Designing a minibinder against a class II aldolase/adducin domain

Our target was a class II aldolase/adducin N-terminal domain-containing protein from Gemmatimonadota. The site was a mostly helical surface, with exposed hydrophobic side chains set among charged ones.

The target sequence: MALCCRQLAAQGLIAGRDGNLSVRLAPDRVLVTPSGFIKSLVTAADMVEVDLTGKPRTGGTRKPTSELDLHLRILRHRPDVLAVVHAHPPTATGFAVAGEEIPGNLLPELIFVVGPVPLVPFGMPGTPELGDRIVPYIEANRHQALLLANHGAVTMGRTLDEAWIRMESLEHAARIIAAARGLGDPKPLTARAVERLEALRAQVQREKDA

The starting binder, 74 residues forming two helices joined by a loop: NDEEERYMRDYRYQLSRLFKRLRRIMERAEENEDDDDEDDEEEFERDMREWMRELDALFRRRFEFMLRQAERQQ

The two are predicted to dock like this:
């Protein structure tokens, strides 16, 4: 987990003390990044273990991320999710600031690797309000990525690597789409091509969940 | 830094090649859009699953490289 924090910082997806990660170690055991740490310098000893209610399980002095509620809302509602990455990818966050969804019909790699990326209405970071905003998007729809209005992005996976790849792919796609819009009106994939990709993705995800 | 630059150039090249292949898979799928041939669906699924395996391998290799770089900076 500490290595992923350092790599996200090296990739420019996390700046300074922003961004936070969580990994489910067991059904009621969660490992999270600490608050107030520069993510390029964080170590394994700095991580904080909590239960699904946010209660620390270790007697350590470190505080969990100030965005703990965001992570716990996801992990409680989605037993299939074992890792959550929250970051401020510059281009993807630009869509969130502009109040725009990242289009789901332009890039096959976005469709297949990341899936649908809804734009969640603004909720105050570090408060239960943000958690309340995301619940409708994770409860019934099994989304693996969300844009958070005026804030950033969150990705989910069955492993930390899967959540990390989704965050990288999200920012990659956002860069391409922003560039394409700068040149003119992007040409979408056909509806049938999108449906075929989505159907195959859903099948692959069910196979991984089994 | 020179090692990172060389790696990132190769990574971008391999990723570009992989995305070109994806575009060819999608072009073929769009050309056959009105064709309900079961063989076309099987080919599409096979090509997409192979593409996904290659993408996963590329990202896994990058993750391993990033681990090595992070360890050197400790």

Every structure and outcome here came from a computer prediction, and none from a lab measurement. Each trial mutated the best binder so far, which we'll call the parent.

We began with Gln74→Ser in the binder, which was predicted to be on par with the parent. Neither residue made lasting contact with the target from this spot at the tip of the chain, and the parent stayed.

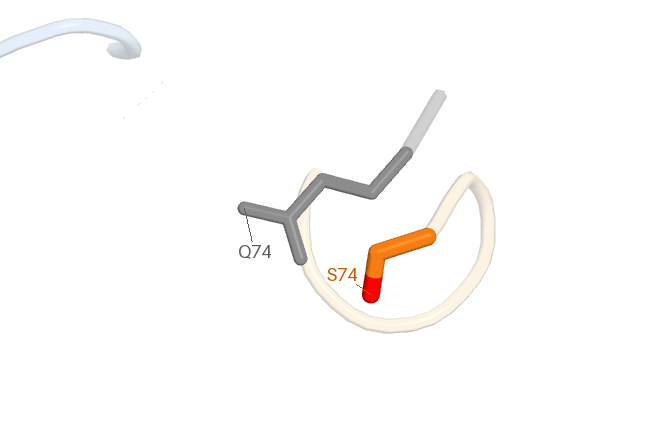
Gln74→Ser, with the old binder overlaid on the new pose and no target residue near enough to draw; close-ups show old side chains in gray, new ones in orange and target residues in blue. Throughout, dashed lines are the polar contacts of just the one model drawn; the text counts only contacts that most of the models share.

The Glu45→Tyr/Gln74→Tyr variant was predicted to bind more weakly than the parent. Glu45, in the second helix, had rested against the target's Leu200, while Gln74 had been free. The variant could not be placed reliably on the target. A bulky ring at 45 seemed the likelier culprit, though it was never tested alone.

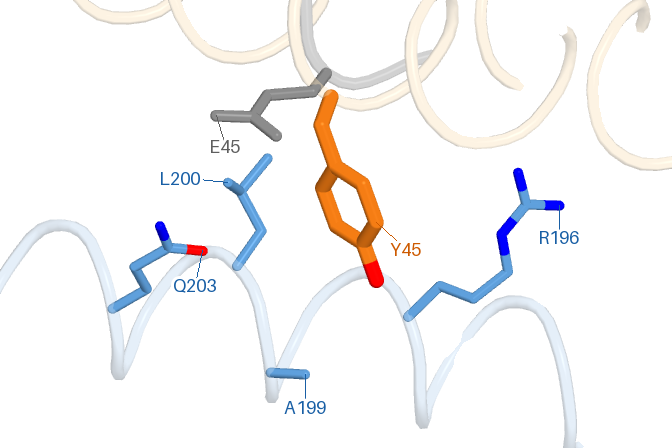
Glu45→Tyr beside the target's Arg196, Ala199, Leu200 and Gln203.

With Glu33→Lys/Asp40→Ser/Phe59→Leu/Arg62→Asp, recognition of the target was expected to deteriorate. In the parent, loop residue Glu33 had hydrogen-bonded to the target's Thr190, Asp40 had grazed Arg196, Phe59 had covered Ile165, and Arg62 had formed a salt bridge with Glu168. No convincing pose emerged. The charge reversals may have put like charges face to face, but we could not apportion the blame.

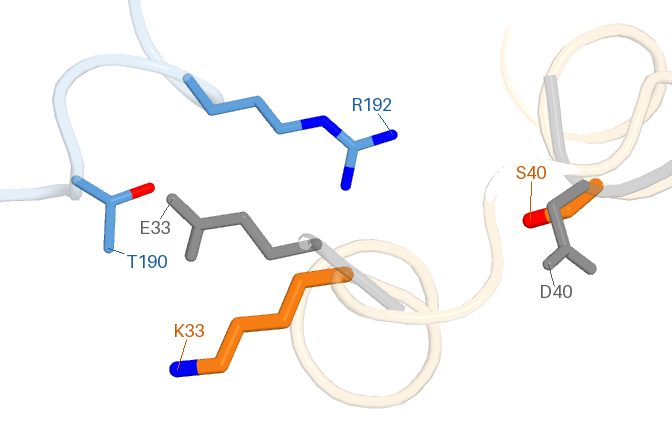
Glu33→Lys and Asp40→Ser, with the target's Thr190 and Arg192.

Benchmarked against the parent, Leu55→Met ranked about equally for predicted binding. This second-helix leucine had only brushed the target's Val113, and methionine found no steady partner. The binder's Phe63 picked up a contact with the target's Asp161, but the parent stood.

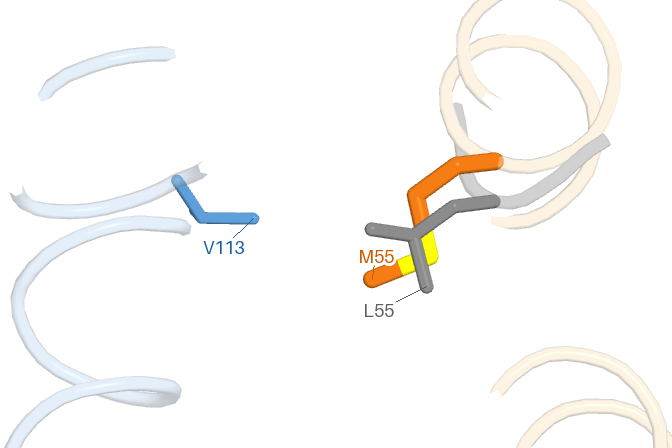
Leu55→Met near the target's Val113.

Glu33→Arg likewise gave a binder predicted to match the parent. Glutamate had hydrogen-bonded to the target's Thr190 and lain against Arg192, whereas arginine just skimmed Thr190. The binder's Glu30 still bonded to that threonine, though no longer through the target's backbone. Apparently Glu33 was dispensable on its own. We kept the parent.

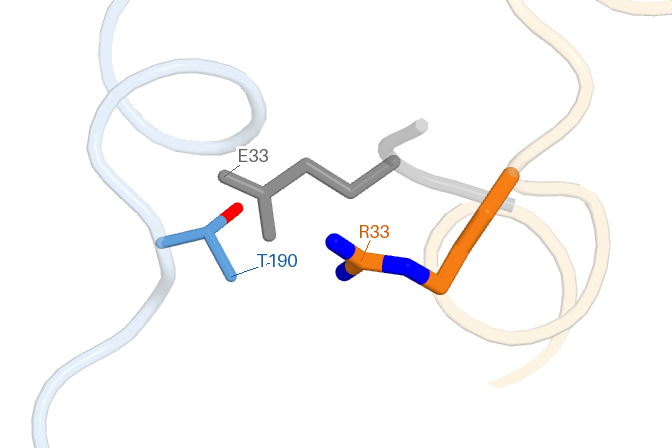
Glu33→Arg by the target's Thr190, with the old binder overlaid on the new pose.

The Met26→Val variant was predicted to bind far more tightly than the parent. Methionine, in the first helix, had touched the target's Pro108, Ala193 and Leu197; valine kept Pro108 and Leu197 and traded Ala193 for Leu189. Elsewhere, the binder's Arg23 reached Pro108, its Leu15 met Ile165, and its Glu4 paired with Arg6. A compact, branched side chain probably let the whole helix settle better against this hydrophobic patch. This became the parent.

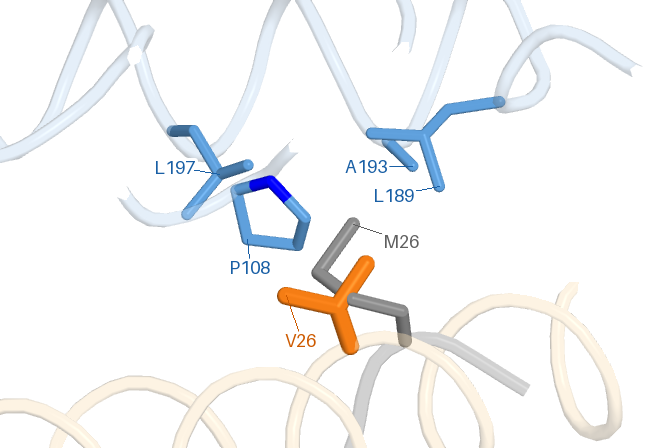
Met26→Val among the target's Pro108, Leu189, Ala193 and Leu197.

With Asp40→Glu, recognition was expected to continue essentially unaltered. In the new parent, Asp40 formed a salt bridge from the second helix to the target's Arg196, and the longer glutamate did the same. The mutation was not carried forward.

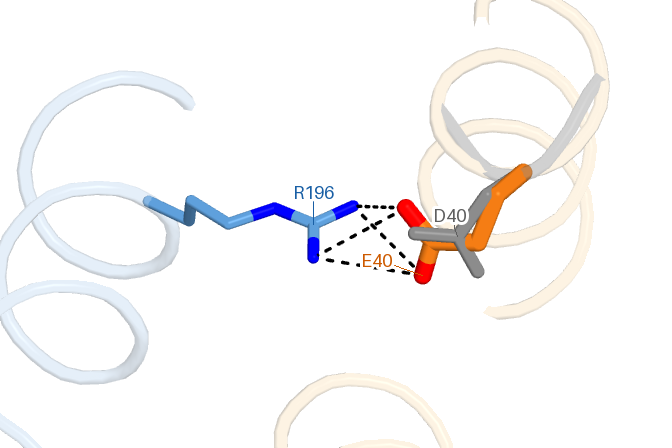
Asp40→Glu and the target's Arg196.

Against the parent, Glu41→Ser/Phe63→Ala/Met66→Phe/Gln73→Glu ranked higher for predicted binding. Serine gave up salt bridges to the target's Arg192 and Arg196, and Ala63 grazed Asp161 much as phenylalanine had. Phe66 kept methionine's contacts with the target's Leu3 and Trp164 while exchanging Cys4 for Gln7, and Glu73 turned a glancing contact with Arg6 into a salt bridge. An aromatic ring by the tryptophan and an acid by the arginine both made chemical sense, but neither was isolated. All four mutations entered the parent.

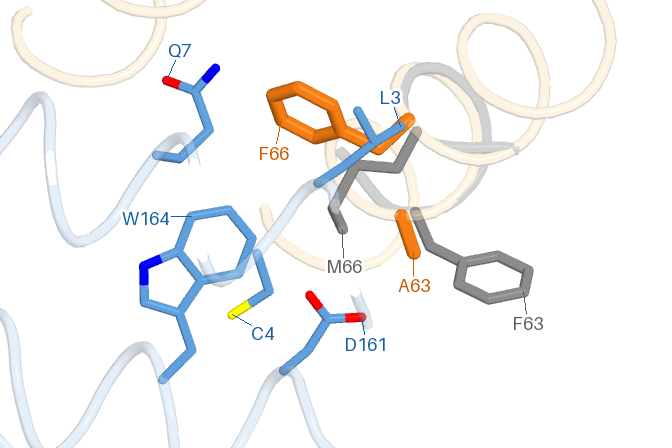
Met66→Phe and Phe63→Ala, with the target's Leu3, Cys4, Gln7, Asp161 and Trp164.

Glu4→Tyr/Glu30→Lys/Glu33→Arg/Arg49→Gly was predicted to be a much poorer binder than the parent. Glu4 had engaged the target's Arg6 and Gln7, Glu30 and Glu33 had both bonded to Thr190, and Arg49 had paired with Glu207. The variant had no dependable pose. Arginine at 33 had been tolerated earlier, but a second positive charge near the target's Arg192 may have been too much, and glycine may have loosened the second helix.

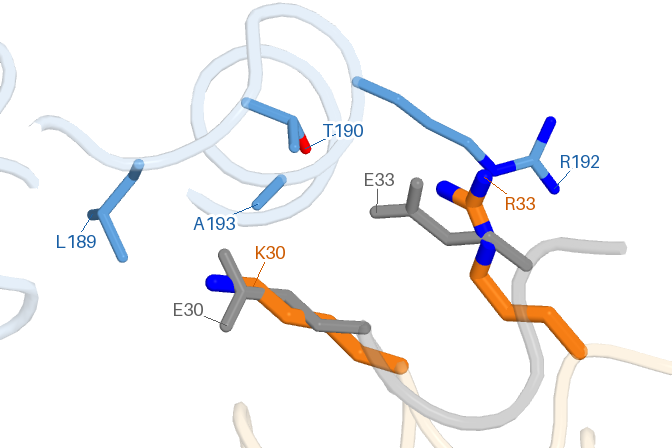
Glu30→Lys and Glu33→Arg, with the target's Leu189, Thr190, Arg192 and Ala193.

The Glu4→Ile/Ala29→Leu variant was predicted to bind more tightly than the parent. Isoleucine surrendered Glu4's polar bonds and only brushed the target's Leu3 and Gln7. Farther along the first helix, Ala29 had scarcely reached the target's Arg196, whereas leucine nestled against both it and Ala193. The binder's Ser41 and Glu45 now bonded to Arg196 as well, and its Phe19 met Val113, though its Met8 and Tyr11 lost contacts. Leucine filling a gap was the natural reading, without a separate test to confirm it. Both mutations were carried forward.

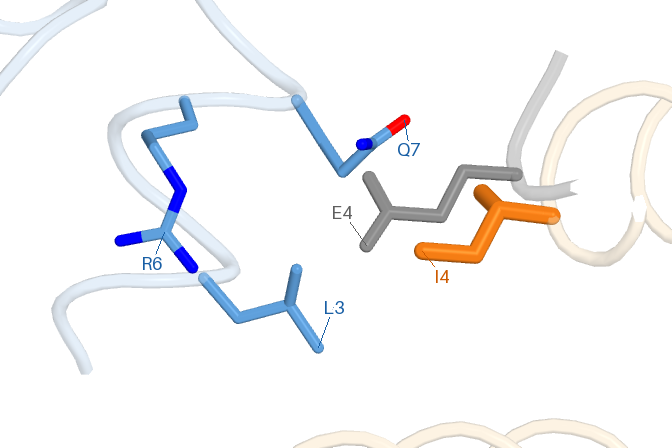
Glu4→Ile near the target's Leu3, Arg6 and Gln7.

With Glu33→Lys/Arg62→Ala, recognition was expected to deteriorate sharply. Glu33 had contacted the target's Thr190 and Arg192, while Arg62 had lain across Trp164 and Ile165 and paired with Glu168. Neither replacement held on to the target, and the binder shifted, losing the bridge from its Glu45 to Arg196. Since position 33 had accepted a positive charge before, losing Arg62 was the stronger suspect, although both trials that removed it also introduced Lys33.

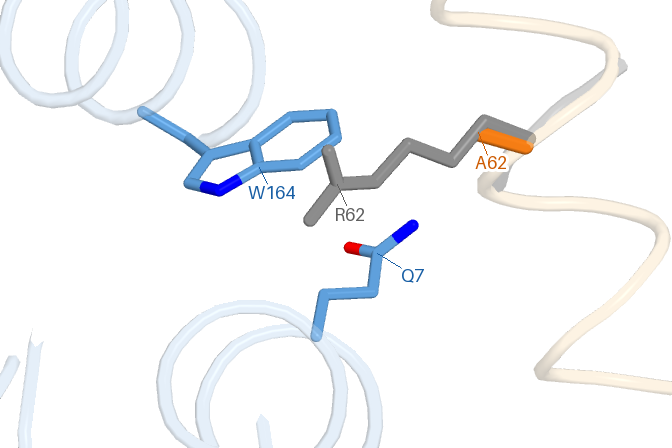
Arg62→Ala, with the target's Gln7 and Trp164 and the old binder overlaid on the new pose.

Benchmarked against the parent, Arg23→Ile/Phe44→Val/Phe59→Met/Ala70→Leu ranked far lower for predicted binding. Arg23 had leaned on the target's Pro108 and paired with Glu109. The phenylalanines at 44 and 59 had covered Arg196 and Ile165, respectively, and Ala70 had just reached Leu3. The variant's placement was uncertain, so we could only infer that removing a charge pair and both rings cost more than the new aliphatic side chains returned.

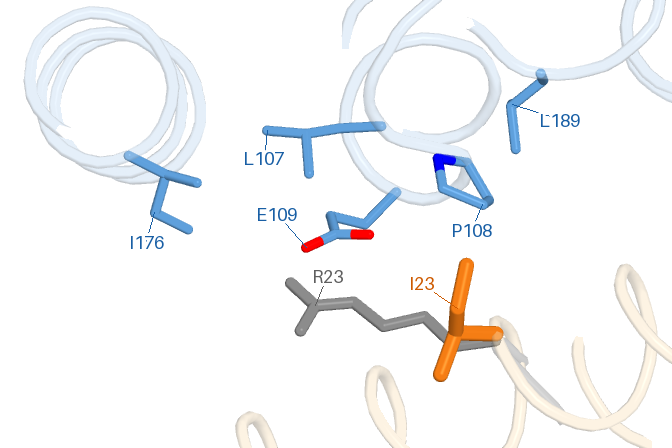
Arg23→Ile, with the variant overlaid on the parent's pose, near the target's Leu107, Pro108, Glu109, Ile176 and Leu189.

Asp35→Pro/Met52→Arg was predicted to be on par with the parent. In the loop, proline met the target's Arg192, where aspartate had made no stable contact, but the binder's Glu33 let go of Thr190 and Arg192. In the second helix, Arg52 preserved methionine's contacts with the target's Phe112 and Val204 and added a salt bridge to Glu207. Gains and losses may have cancelled, and the parent stayed.

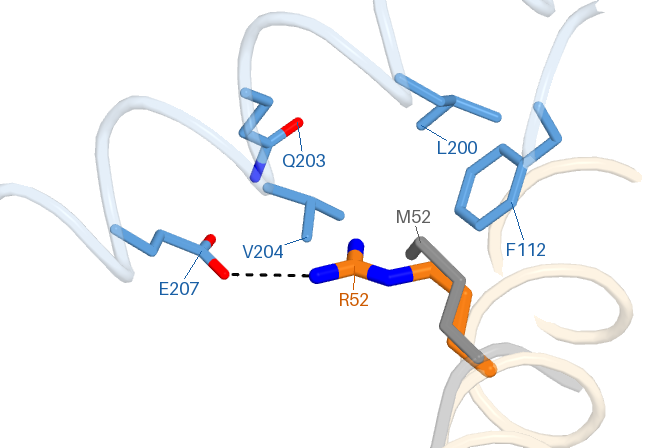
Met52→Arg among the target's Phe112, Leu200, Gln203, Val204 and Glu207.

The Glu30→Thr/Glu45→Asp/Trp51→Phe/Met52→Arg variant was predicted to bind about as well as the parent. Thr30 still touched the target's Thr190, but lost glutamate's bond to its backbone and the contacts with Leu189 and Ala193. Asp45 kept the bridge to Arg196, and Phe51 stayed on Phe112, suggesting that a similar acid and a smaller ring could do those jobs. Arg52 held Val204 and reached Glu207, this time leaving Phe112. None of this was adopted.

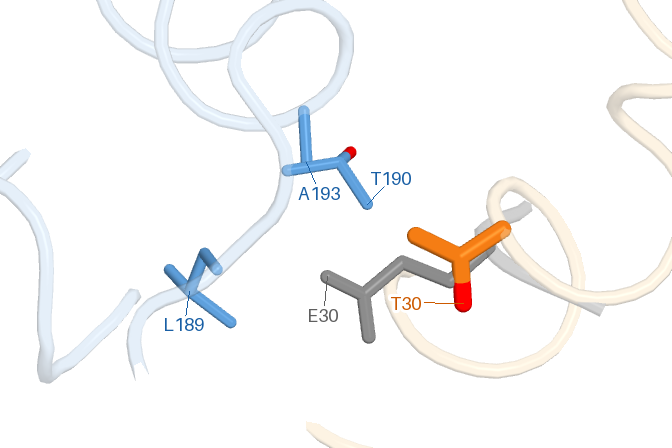
Glu30→Thr beside the target's Leu189, Thr190 and Ala193.

With Tyr11→Glu/Leu22→Phe/Glu33→Asn/Asp56→Glu, recognition was expected to deteriorate greatly. Glu11 lost tyrosine's light touch on the target's Ile165 and Glu168, Asn33 gave up the bond to Thr190, and Glu56 preserved the bridge to Lys208. Phe22 kept leucine's contacts with Pro108 and Glu109 and extended to Phe112 and Leu197. However, the binder's Arg23 came off Pro108, its Met48 off Leu197, and its Glu45 off Arg196. The larger ring may have crowded its neighbours, or Glu11 may have been repelled by the target's Glu168. The parent stayed.

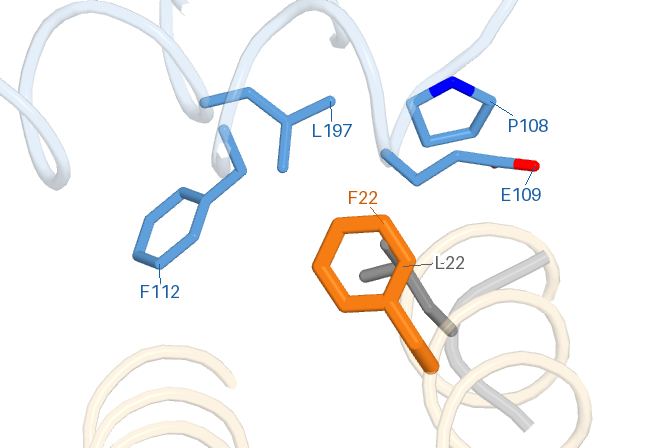
Leu22→Phe among the target's Pro108, Glu109, Phe112 and Leu197.

The best design overall therefore carried Glu4→Ile/Met26→Val/Ala29→Leu/Glu41→Ser/Phe63→Ala/Met66→Phe/Gln73→Glu. It was predicted to bind far better than the starting design, with a confidently modelled interface.

Its sequence: NDEIERYMRDYRYQLSRLFKRLRRIVERLEENEDDDDEDDSEEFERDMREWMRELDALFRRRAEFFLRQAEREQ

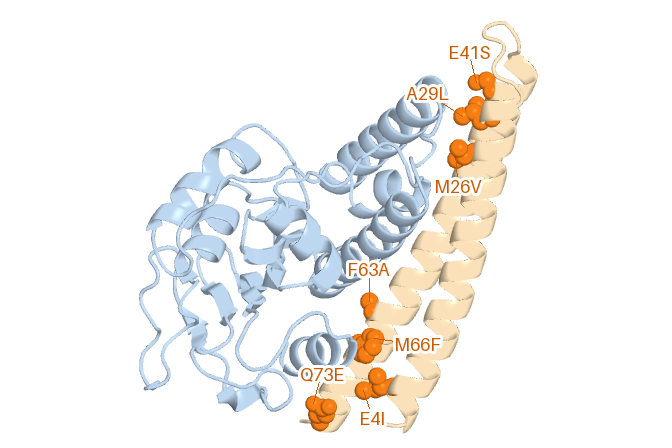
The final complex, with the target in pale blue, the binder in pale orange and side chains that differ from the start as orange spheres.

So what did this target want? The predictions favored well-fitted hydrophobic side chains over its Pro108, Phe112 and Leu197. The clearest case was a compact valine at binder position 26, accompanied by Leu22, Met48, an aromatic ring at 51 and a long side chain at 52. Beside that patch, the best design put Leu29, Phe44, Ser41 and an acid at 45 around the target's Arg196, with Glu30 and the more replaceable Glu33 at Thr190. At the other end, the binder's Phe59, Arg62 and Phe66 covered the target's Ile165 and Trp164.

The favored design also matched charges, setting the binder's Arg23 and Arg62 against the target's Glu109 and Glu168, and the binder's Asp56 and Glu73 against Lys208 and Arg6. Simply adding contacts did not ensure better predicted binding. The changes to avoid, all inferred from combined mutations, were removing Arg23 or Arg62, replacing the rings at 44 and 59, adding bulk at 22 or 45, and making both 30 and 33 positive near the target's Arg192.